Client: Which surface of my target, a haloacid dehalogenase from Microvirga, does this 63-residue minibinder cover?

Target: MRPKMLFFDVGETLVSEERLWTSWAEWLRVPVGEFFAAMGSVIERKCDYREVFGYFRSDFDLAKEREERAKAGLPFGFLASDLFPDTVPTLQWARAQGYRLGLGGNHSLATENFLRGLDADVEIIGSAERWGFSKPDPRFFETIIRDSGLDPQDIAYIGDRIDNDVLPALALGMQAIHVERGPWGVIQARWPEAERVRLRIKTLSDLKAVLGHSS

Starting binder: MISLREFGRSGLSRRALRRLSPARGRERMIAAVKAFLPQYDDEEAERAFRAFARKHPEVFRRR

Structure prediction before any mutation:
Amino acid sequence: MRPKMLFFDVGETLVSEERLWTSWAEWLRVPVGEFFAAMGSVIERKCDYREVFGYFRSDFDLAKEREERAKAGLPFGFLASDLFPDTVPTLQWARAQGYRLGLGGNHSLATENFLRGLDADVEIIGSAERWGFSKPDPRFFETIIRDSGLDPQDIAYIGDRIDNDVLPALALGMQAIHVERGPWGVIQARWPEAERVRLRIKTLSDLKAVLGHSS
Amino acid sequence: MISLREFGRSGLSRRALRRLSPARGRERMIAAVKAFLPQYDDEEAERAFRAFARKHPEVFRRR
């Protein structure tokens, strides 16, 4: 069944997080490859991502470290250069096909402002900060359903995490498309829970075929 | 993700430290390095994994 709305997650779906994570590895004086290997461990063990820092600094306080990084002028938030090459073309293609668009996830109002700057006709832009609920809390997805006015089955949630994106969306009767890109997508595609996924893509360009649009 | 989330704190789960089997954990962690650093080839990603694993044996299952 073809959805009426496509709702996209942000991190590792629309944007690469490589630059921001690399900046953290450098801040901690950790070789970048070791930092990302540690991150893979955290993801596979189903741990909160914040645990990655504990591998390298026992007294790590994320709020304090963010404050110190801001004082040092280090990067915060996404830049246009973080967009995957297929992000904007896919959003524009989807609008041209008549899909309604939504963007959002477990992020801040600053990320909403970045998303509003994209050259795409986006109907819903949301965030955990604005809505007060973080994925996988079902109330995040209920907000999408309510704001769209659509039946859940007419909305496809597109994201890289089986645990935070795919399963919660399916539990509310939405469609879900798993993006096997980035570390969560790559690792979680092999989880037993991923057997429930009917639609999987490796790049956003693959949406055309998965949604039945062939030229 | 980490840089995008400024509120809402997930607690560290003391019961959730699942150990990795060496073979399956190795494969997935190497894949994670390459997913973050697409310029890395297999040898570079494996070297990064081995450096991490040597420093943090506690995350892996003993033989």
């Amino acid at each position: 069944m073809r959805p009426k709305m496509l709702f996209f997650d942000v991190g590792e779906t629309l944007v690469s997080e490589e630059r921001l994570w690399t900046s953290w590895a450098e801040w901690l004086r950790v070789p970048v490859g070791e930092f990302f290997a540690a991150m893979g461990s955290v993801i596979e063990r189903k741990c909160d991502y914040r645990e990655v820092f504990g591998y390298f600094r026992s007294d790590f306080d994320l709020a304090k470290e963010r404050e110190e990084r801001a004082k040092a002028g280090l990067p915060f938030g996404f830049l246009a250069s973080d967009l995957f090459p297929d992000t904007v073309p896919t959003l524009q293609w989807a609008r041209a096909q008549g899909y309604r668009l939504g963007l959002g996830g477990n992020h801040s109002l600053a990320t909403e402002n970045f998303l509003r700057g994209l050259d795409a006709d986006v109907e819903i832009i949301g965030s955990a900060e604005r809505w007060g609920f973080s994925k996988p809390d079902p109330r995040f997805f209920e907000t999408i359903i309510r704001d769209s006015g659509l039946d859940p089955q007419d909305i496809a949630y597109i994201g890289d995490r089986i645990d935070n994106d795919v399963l919660p969306a399916l539990a509310l009767g939405m469609q879900a498309i798993h993006v096997e890109r980035g570390p969560w997508g790559v690792i979680q595609a092999r989880w037993p829970e991923a057997e429930r996924v009917r639609l999987r893509i490796k790049t956003l360009s693959d949406l055309k075929a998965v949604l039945g649009h062939s030229s | 993700m980490i840089s995008l989330r400024e509120f809402g704190r997930s607690g560290l789960s003391r019961r959730a430290l699942r150990r990795l089997s060496p073979a399956r954990g190795r494969e997935r962690m190497i894949a994670a390095v390459k997913a973050f650093l697409p310029q890395y080839d297999d040898e570079e990603a494996e070297r990064a994994f081995r450096a991490f694993a040597r420093k943090h044996p506690e995350v892996f299952r003993r033989r």

Consultant: A largely helical patch of nonpolar and charged residues, met mainly by the binder's second and third helices. The structures and binding outcomes here are all predictions from modelled interfaces, not measurements.

Client: How does swapping binder Ala16 to Leu and Phe52 to Thr affect recognition?

Consultant: Predicted recognition suffers. In helix 3, Thr52 hydrogen-bonds to the target's Glu34 backbone but loses the ring's contacts with Ser41 and Tyr55. Leu16, in helix 1, finds no lasting partner, and the binder shifts. Lost aromatic packing may be responsible, though the swaps aren't separated.

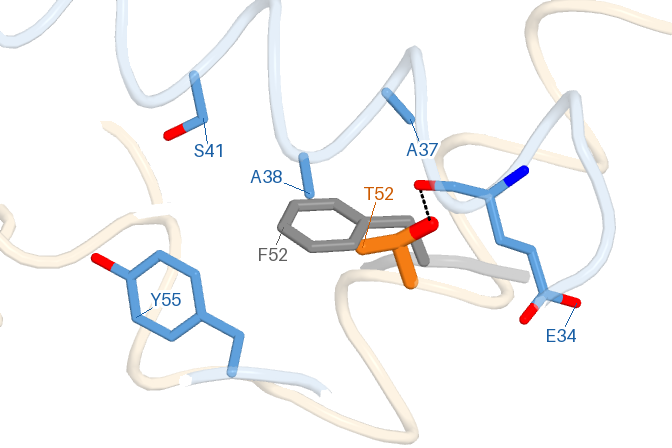
Binder Phe52 to Thr beside target Glu34, Ala37 and Tyr55, with the old side chain gray, the new orange and target residues blue. Here and below, any dashes link polar atoms that lie close in one sampled model; the text goes by what most predictions agree on, which may be fewer bonds.

Client: My colleague thinks Ala35 to Lys binds more poorly than the starting design. Is that true?

Consultant: Yes, the prediction agrees. Ala35, in helix 2, fits against target Gly182, Pro183 and Val186. Lysine keeps only Val186 and the binder moves, suggesting this spot poorly accommodates a long, charged chain.

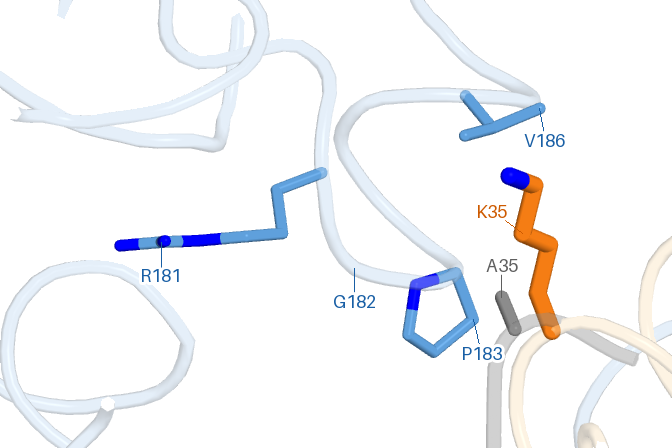
Binder Ala35 to Lys beside target Gly182, Pro183 and Val186.

Client: If built, would Arg28 to Trp beat the starting design?

Consultant: Yes, it is predicted to, and becomes the best design so far. This helix 2 position trades a salt bridge with target Glu44 for a hydrogen bond and loses its bond to the Arg190 backbone. The ring adds packing against target Ile187 and Arg190, which plausibly outweighs those losses.

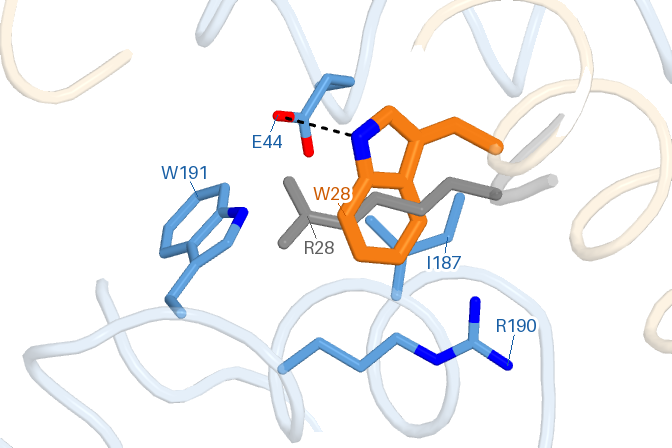
Binder Arg28 to Trp beside target Glu44, Ile187 and Arg190.

Client: With Trp28 in place, would you keep or drop Met1 to Leu?

Consultant: Either way; predicted binding doesn't shift. At the binder's tip, methionine grazes target Leu20, while leucine reaches target Trp21 and Tyr49 without evident benefit. Met1 stays.

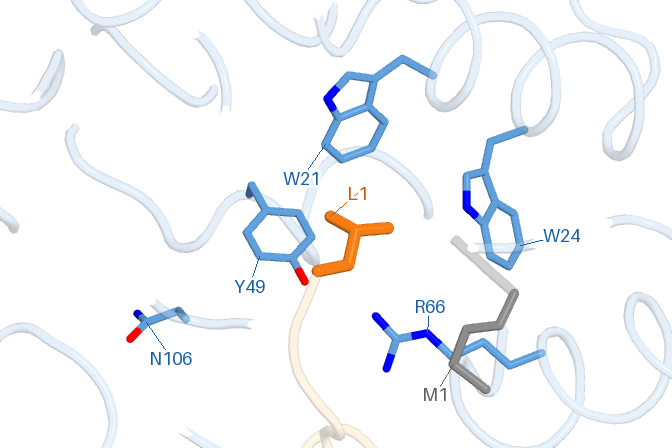
Binder Met1 to Leu near target Trp21 and Tyr49, with the old binder overlaid on the new pose.

Client: Would ordering Arg18 to Leu give me a better binder?

Consultant: No, an equivalent one is expected. This loop residue hydrogen-bonds to target Arg45 through its backbone, which leucine does too. Arg18 stays.

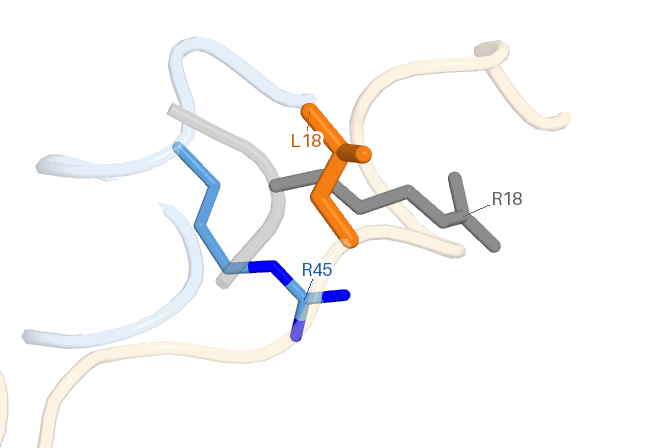
Binder Arg18 to Leu beside target Arg45.

Client: Could you explain the effect of binder Leu20 to Glu on recognition?

Consultant: Modelled recognition looks essentially the same. The loop leucine rests against target Arg45, whereas glutamate makes no stable contact. That packing seems dispensable, but the swap isn't carried forward.

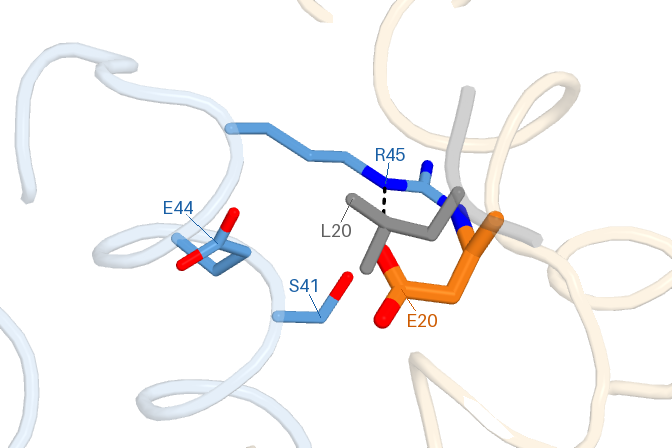
Binder Leu20 to Glu near target Ser41, Glu44 and Arg45.

Client: Is my colleague right that Phe7 to Tyr with Phe36 to Tyr weakens the binder?

Consultant: No, it is predicted to bind more strongly, so both carry forward. In helix 2, Tyr36 keeps the ring's contacts with target Trp21, Phe36, Met39 and Pro183, adds Glu17 and Glu18, and hydrogen-bonds to Glu12. A hydroxyl on a ring seems suited to this partly greasy, partly acidic pocket. However, binder position 7, in helix 1, also goes from brushing target Arg50 to lying against Ala128 and Glu129, so the credit may be shared.

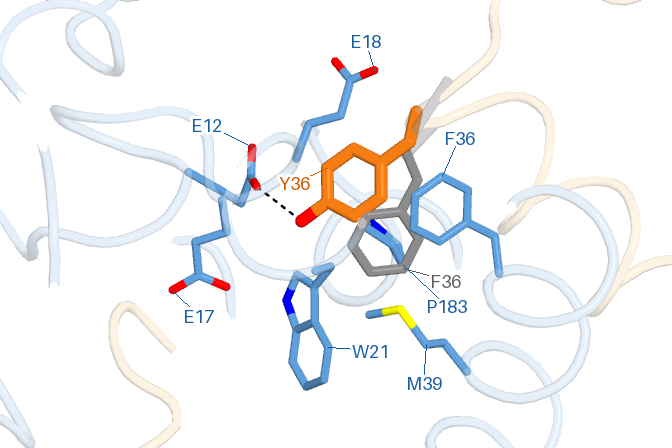
Binder Phe36 to Tyr among target Glu12, Trp21, Phe36 and Met39.

Client: Would Tyr36 to Met with Val59 to Tyr beat the best design so far?

Consultant: Probably not; it is predicted to fall short. Met36 loses the hydrogen bond to target Glu12 and the packing with Trp21 and Met39. In the binder's tail, Tyr59 keeps target Tyr55 but loses Arg45. I suspect the emptier pocket, though either swap could hurt.

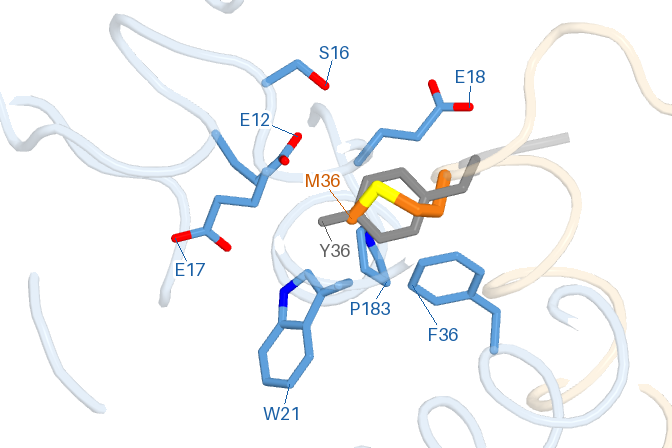
Binder Tyr36 to Met among target Glu12, Glu18, Trp21 and Phe36.

Client: Would you keep Glu6 to Asp or drop it?

Consultant: Either way; computed binding holds level. The shorter helix 1 side chain leaves target Tyr49 and only skims Ser134, so the original contact appears to matter little. Glu6 stays.

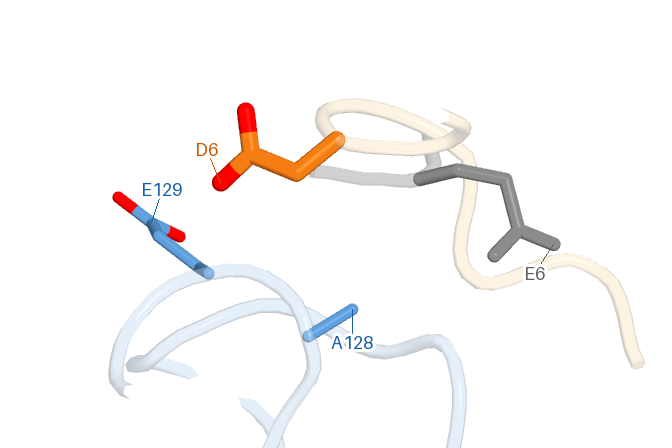
Binder Glu6 to Asp near target Ala128 and Glu129, with the old binder overlaid on the new pose.

Client: Would ordering Ile2 to Arg get me something better?

Consultant: No, the prediction is an equivalent binder, although it sits differently. In helix 1, isoleucine brushes target Glu17, Leu20, Asn106 and His107, and arginine merely brushes Glu129. Ile2 stays.

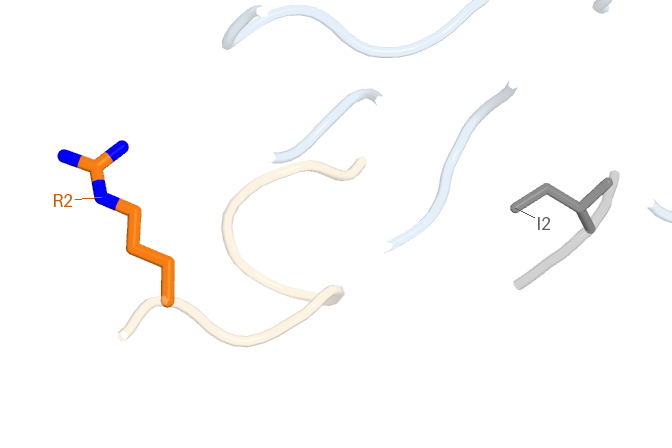
Binder Ile2 to Arg, with the old binder overlaid on the new pose and no target residue close enough to draw.

Client: What do Gly11 to Pro and Leu17 to Glu together do for recognition?

Consultant: Predicted recognition is about the same. Both lie in helix 1. Position 11 goes from grazing target Asp48 to resting on Pro136 and Asp163, while position 17, previously without a steady partner, just reaches target Arg45. The added contacts bring no apparent gain, and neither swap is kept.

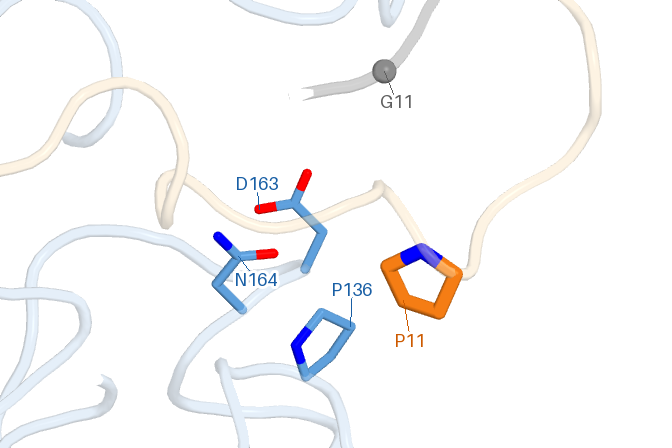
Binder Gly11 to Pro near target Pro136 and Asp163, with the old binder overlaid on the new pose.

Client: My colleague expects poorer binding from Ala31 to Met with Phe49 to Leu. Do you agree?

Consultant: Yes, predicted binding is far worse. In helix 2, Met31 presses against target Val186, Ile187 and Arg190, which alanine hardly reaches, and the binder shifts. Position 49, in helix 3, only grazes target Ala37 either way. Methionine may crowd the interface, or leucine may loosen the binder's own core; this round can't tell us which.

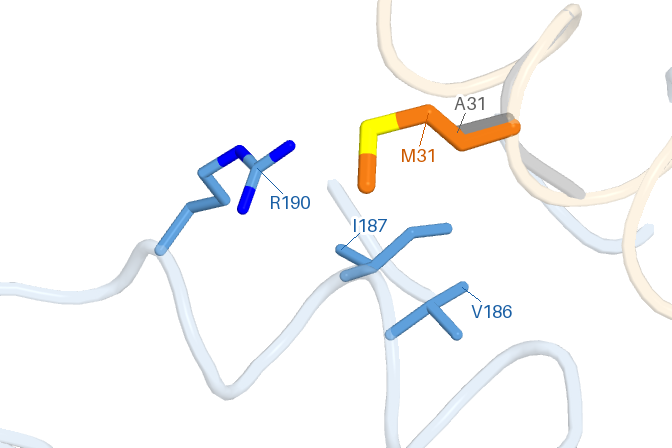
Binder Ala31 to Met beside target Val186, Ile187 and Arg190.

Client: Assuming Ser10 to Gln were built, would it beat the best design so far?

Consultant: Probably not; they're predicted to be even. Serine, in helix 1, scarcely meets target Arg50, and glutamine holds nothing steadily. The salt bridge from binder Glu27 to target Arg190 disappears without evident cost. Ser10 stays.

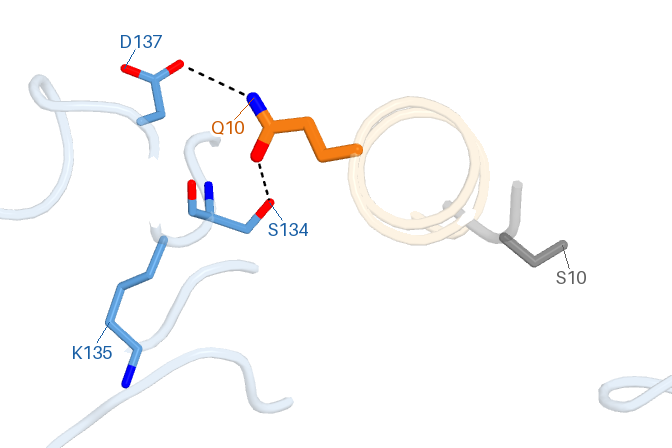
Binder Ser10 to Gln near target Ser134, Lys135 and Asp137, with the old binder overlaid on the new pose.

Client: Would you keep or drop Trp28 to Ala?

Consultant: Keep it; predicted binding improves. Alanine still touches target Glu44 and Ile187, but gives up the Glu44 hydrogen bond and the Arg190 packing. Those contacts don't explain the gain. Since tryptophan beats arginine and alanine beats tryptophan, perhaps an uncharged residue against Ile187 matters and bulk is unnecessary.

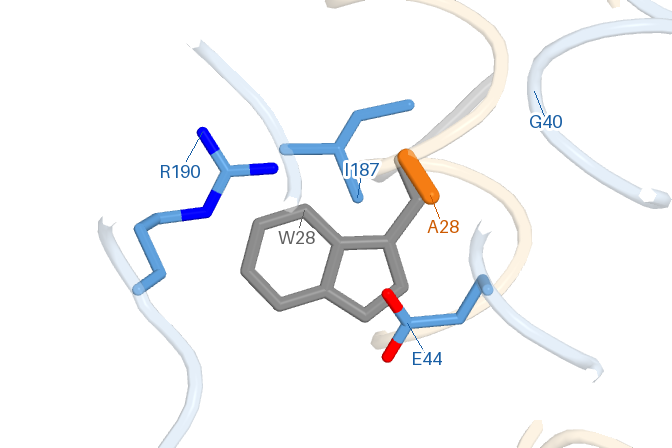
Binder Trp28 to Ala beside target Glu44, Ile187 and Arg190.

Client: Would ordering Leu37 to Phe with Val59 to Ala improve on that?

Consultant: No, a far worse binder is expected. Phe37, in the loop after helix 2, touches target Val32 and Phe36 just as leucine does, while Ala59 keeps target Tyr55 but loses Arg45. Binder Tyr36 also loses target Met39, and binder His56 loses its hydrogen bond to the Tyr55 backbone. The larger ring may disturb its neighbours, but neither swap is isolated.

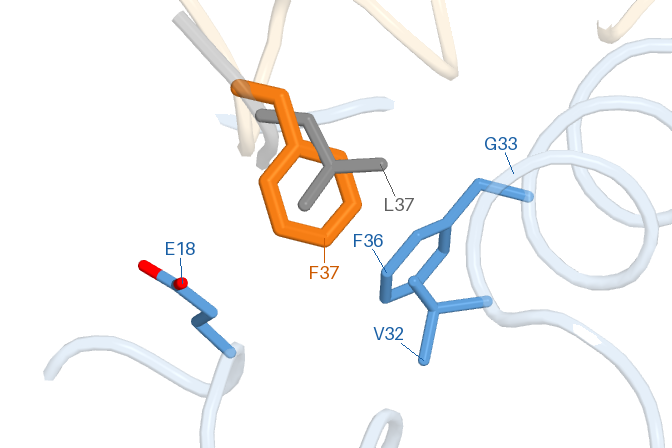
Binder Leu37 to Phe beside target Glu18, Val32 and Phe36.

Client: Which design is best overall?

Consultant: The one carrying Phe7 to Tyr, Arg28 to Ala and Phe36 to Tyr. It is predicted to bind far better than the start, with a confidently modelled interface.

Final binder: MISLREYGRSGLSRRALRRLSPARGREAMIAAVKAYLPQYDDEEAERAFRAFARKHPEVFRRR

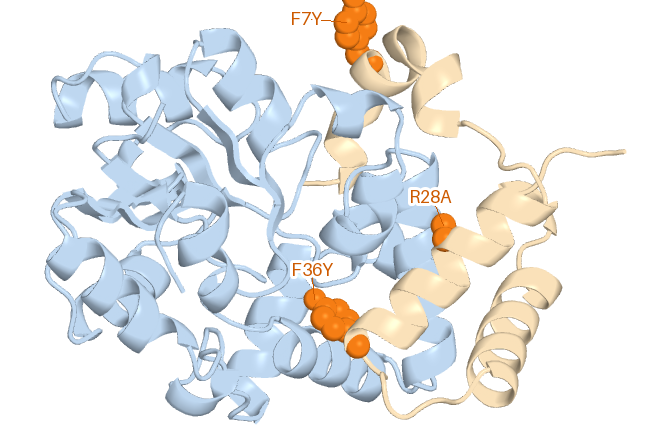
The whole final complex, with the target pale blue, the binder pale orange and side chains that differ from the start as orange spheres.

Client: So what does this target want from a binder?

Consultant: The predictions favor an interface carried by helices 2 and 3, with two aromatic anchors: binder Tyr36 reaching target Glu12 and Trp21, and binder Phe52 against target Ala37, Ala38 and Tyr55. They also favor small, nonpolar residues at binder positions 28 and 35, facing target Ile187 and Pro183. Binder Arg24, Glu27 and Lys55 add salt bridges to target Glu44, Arg190 and Glu34, respectively, though no swap tests them directly.

Avoid long, positively charged side chains at binder positions 28 and 35. Be wary of enlarging Ala31 or Leu37, removing the rings at 36, 49 or 52, or replacing Val59, remembering that this evidence comes from paired swaps. Single swaps near the binder's N-terminus or in the loop before helix 2 make little predicted difference.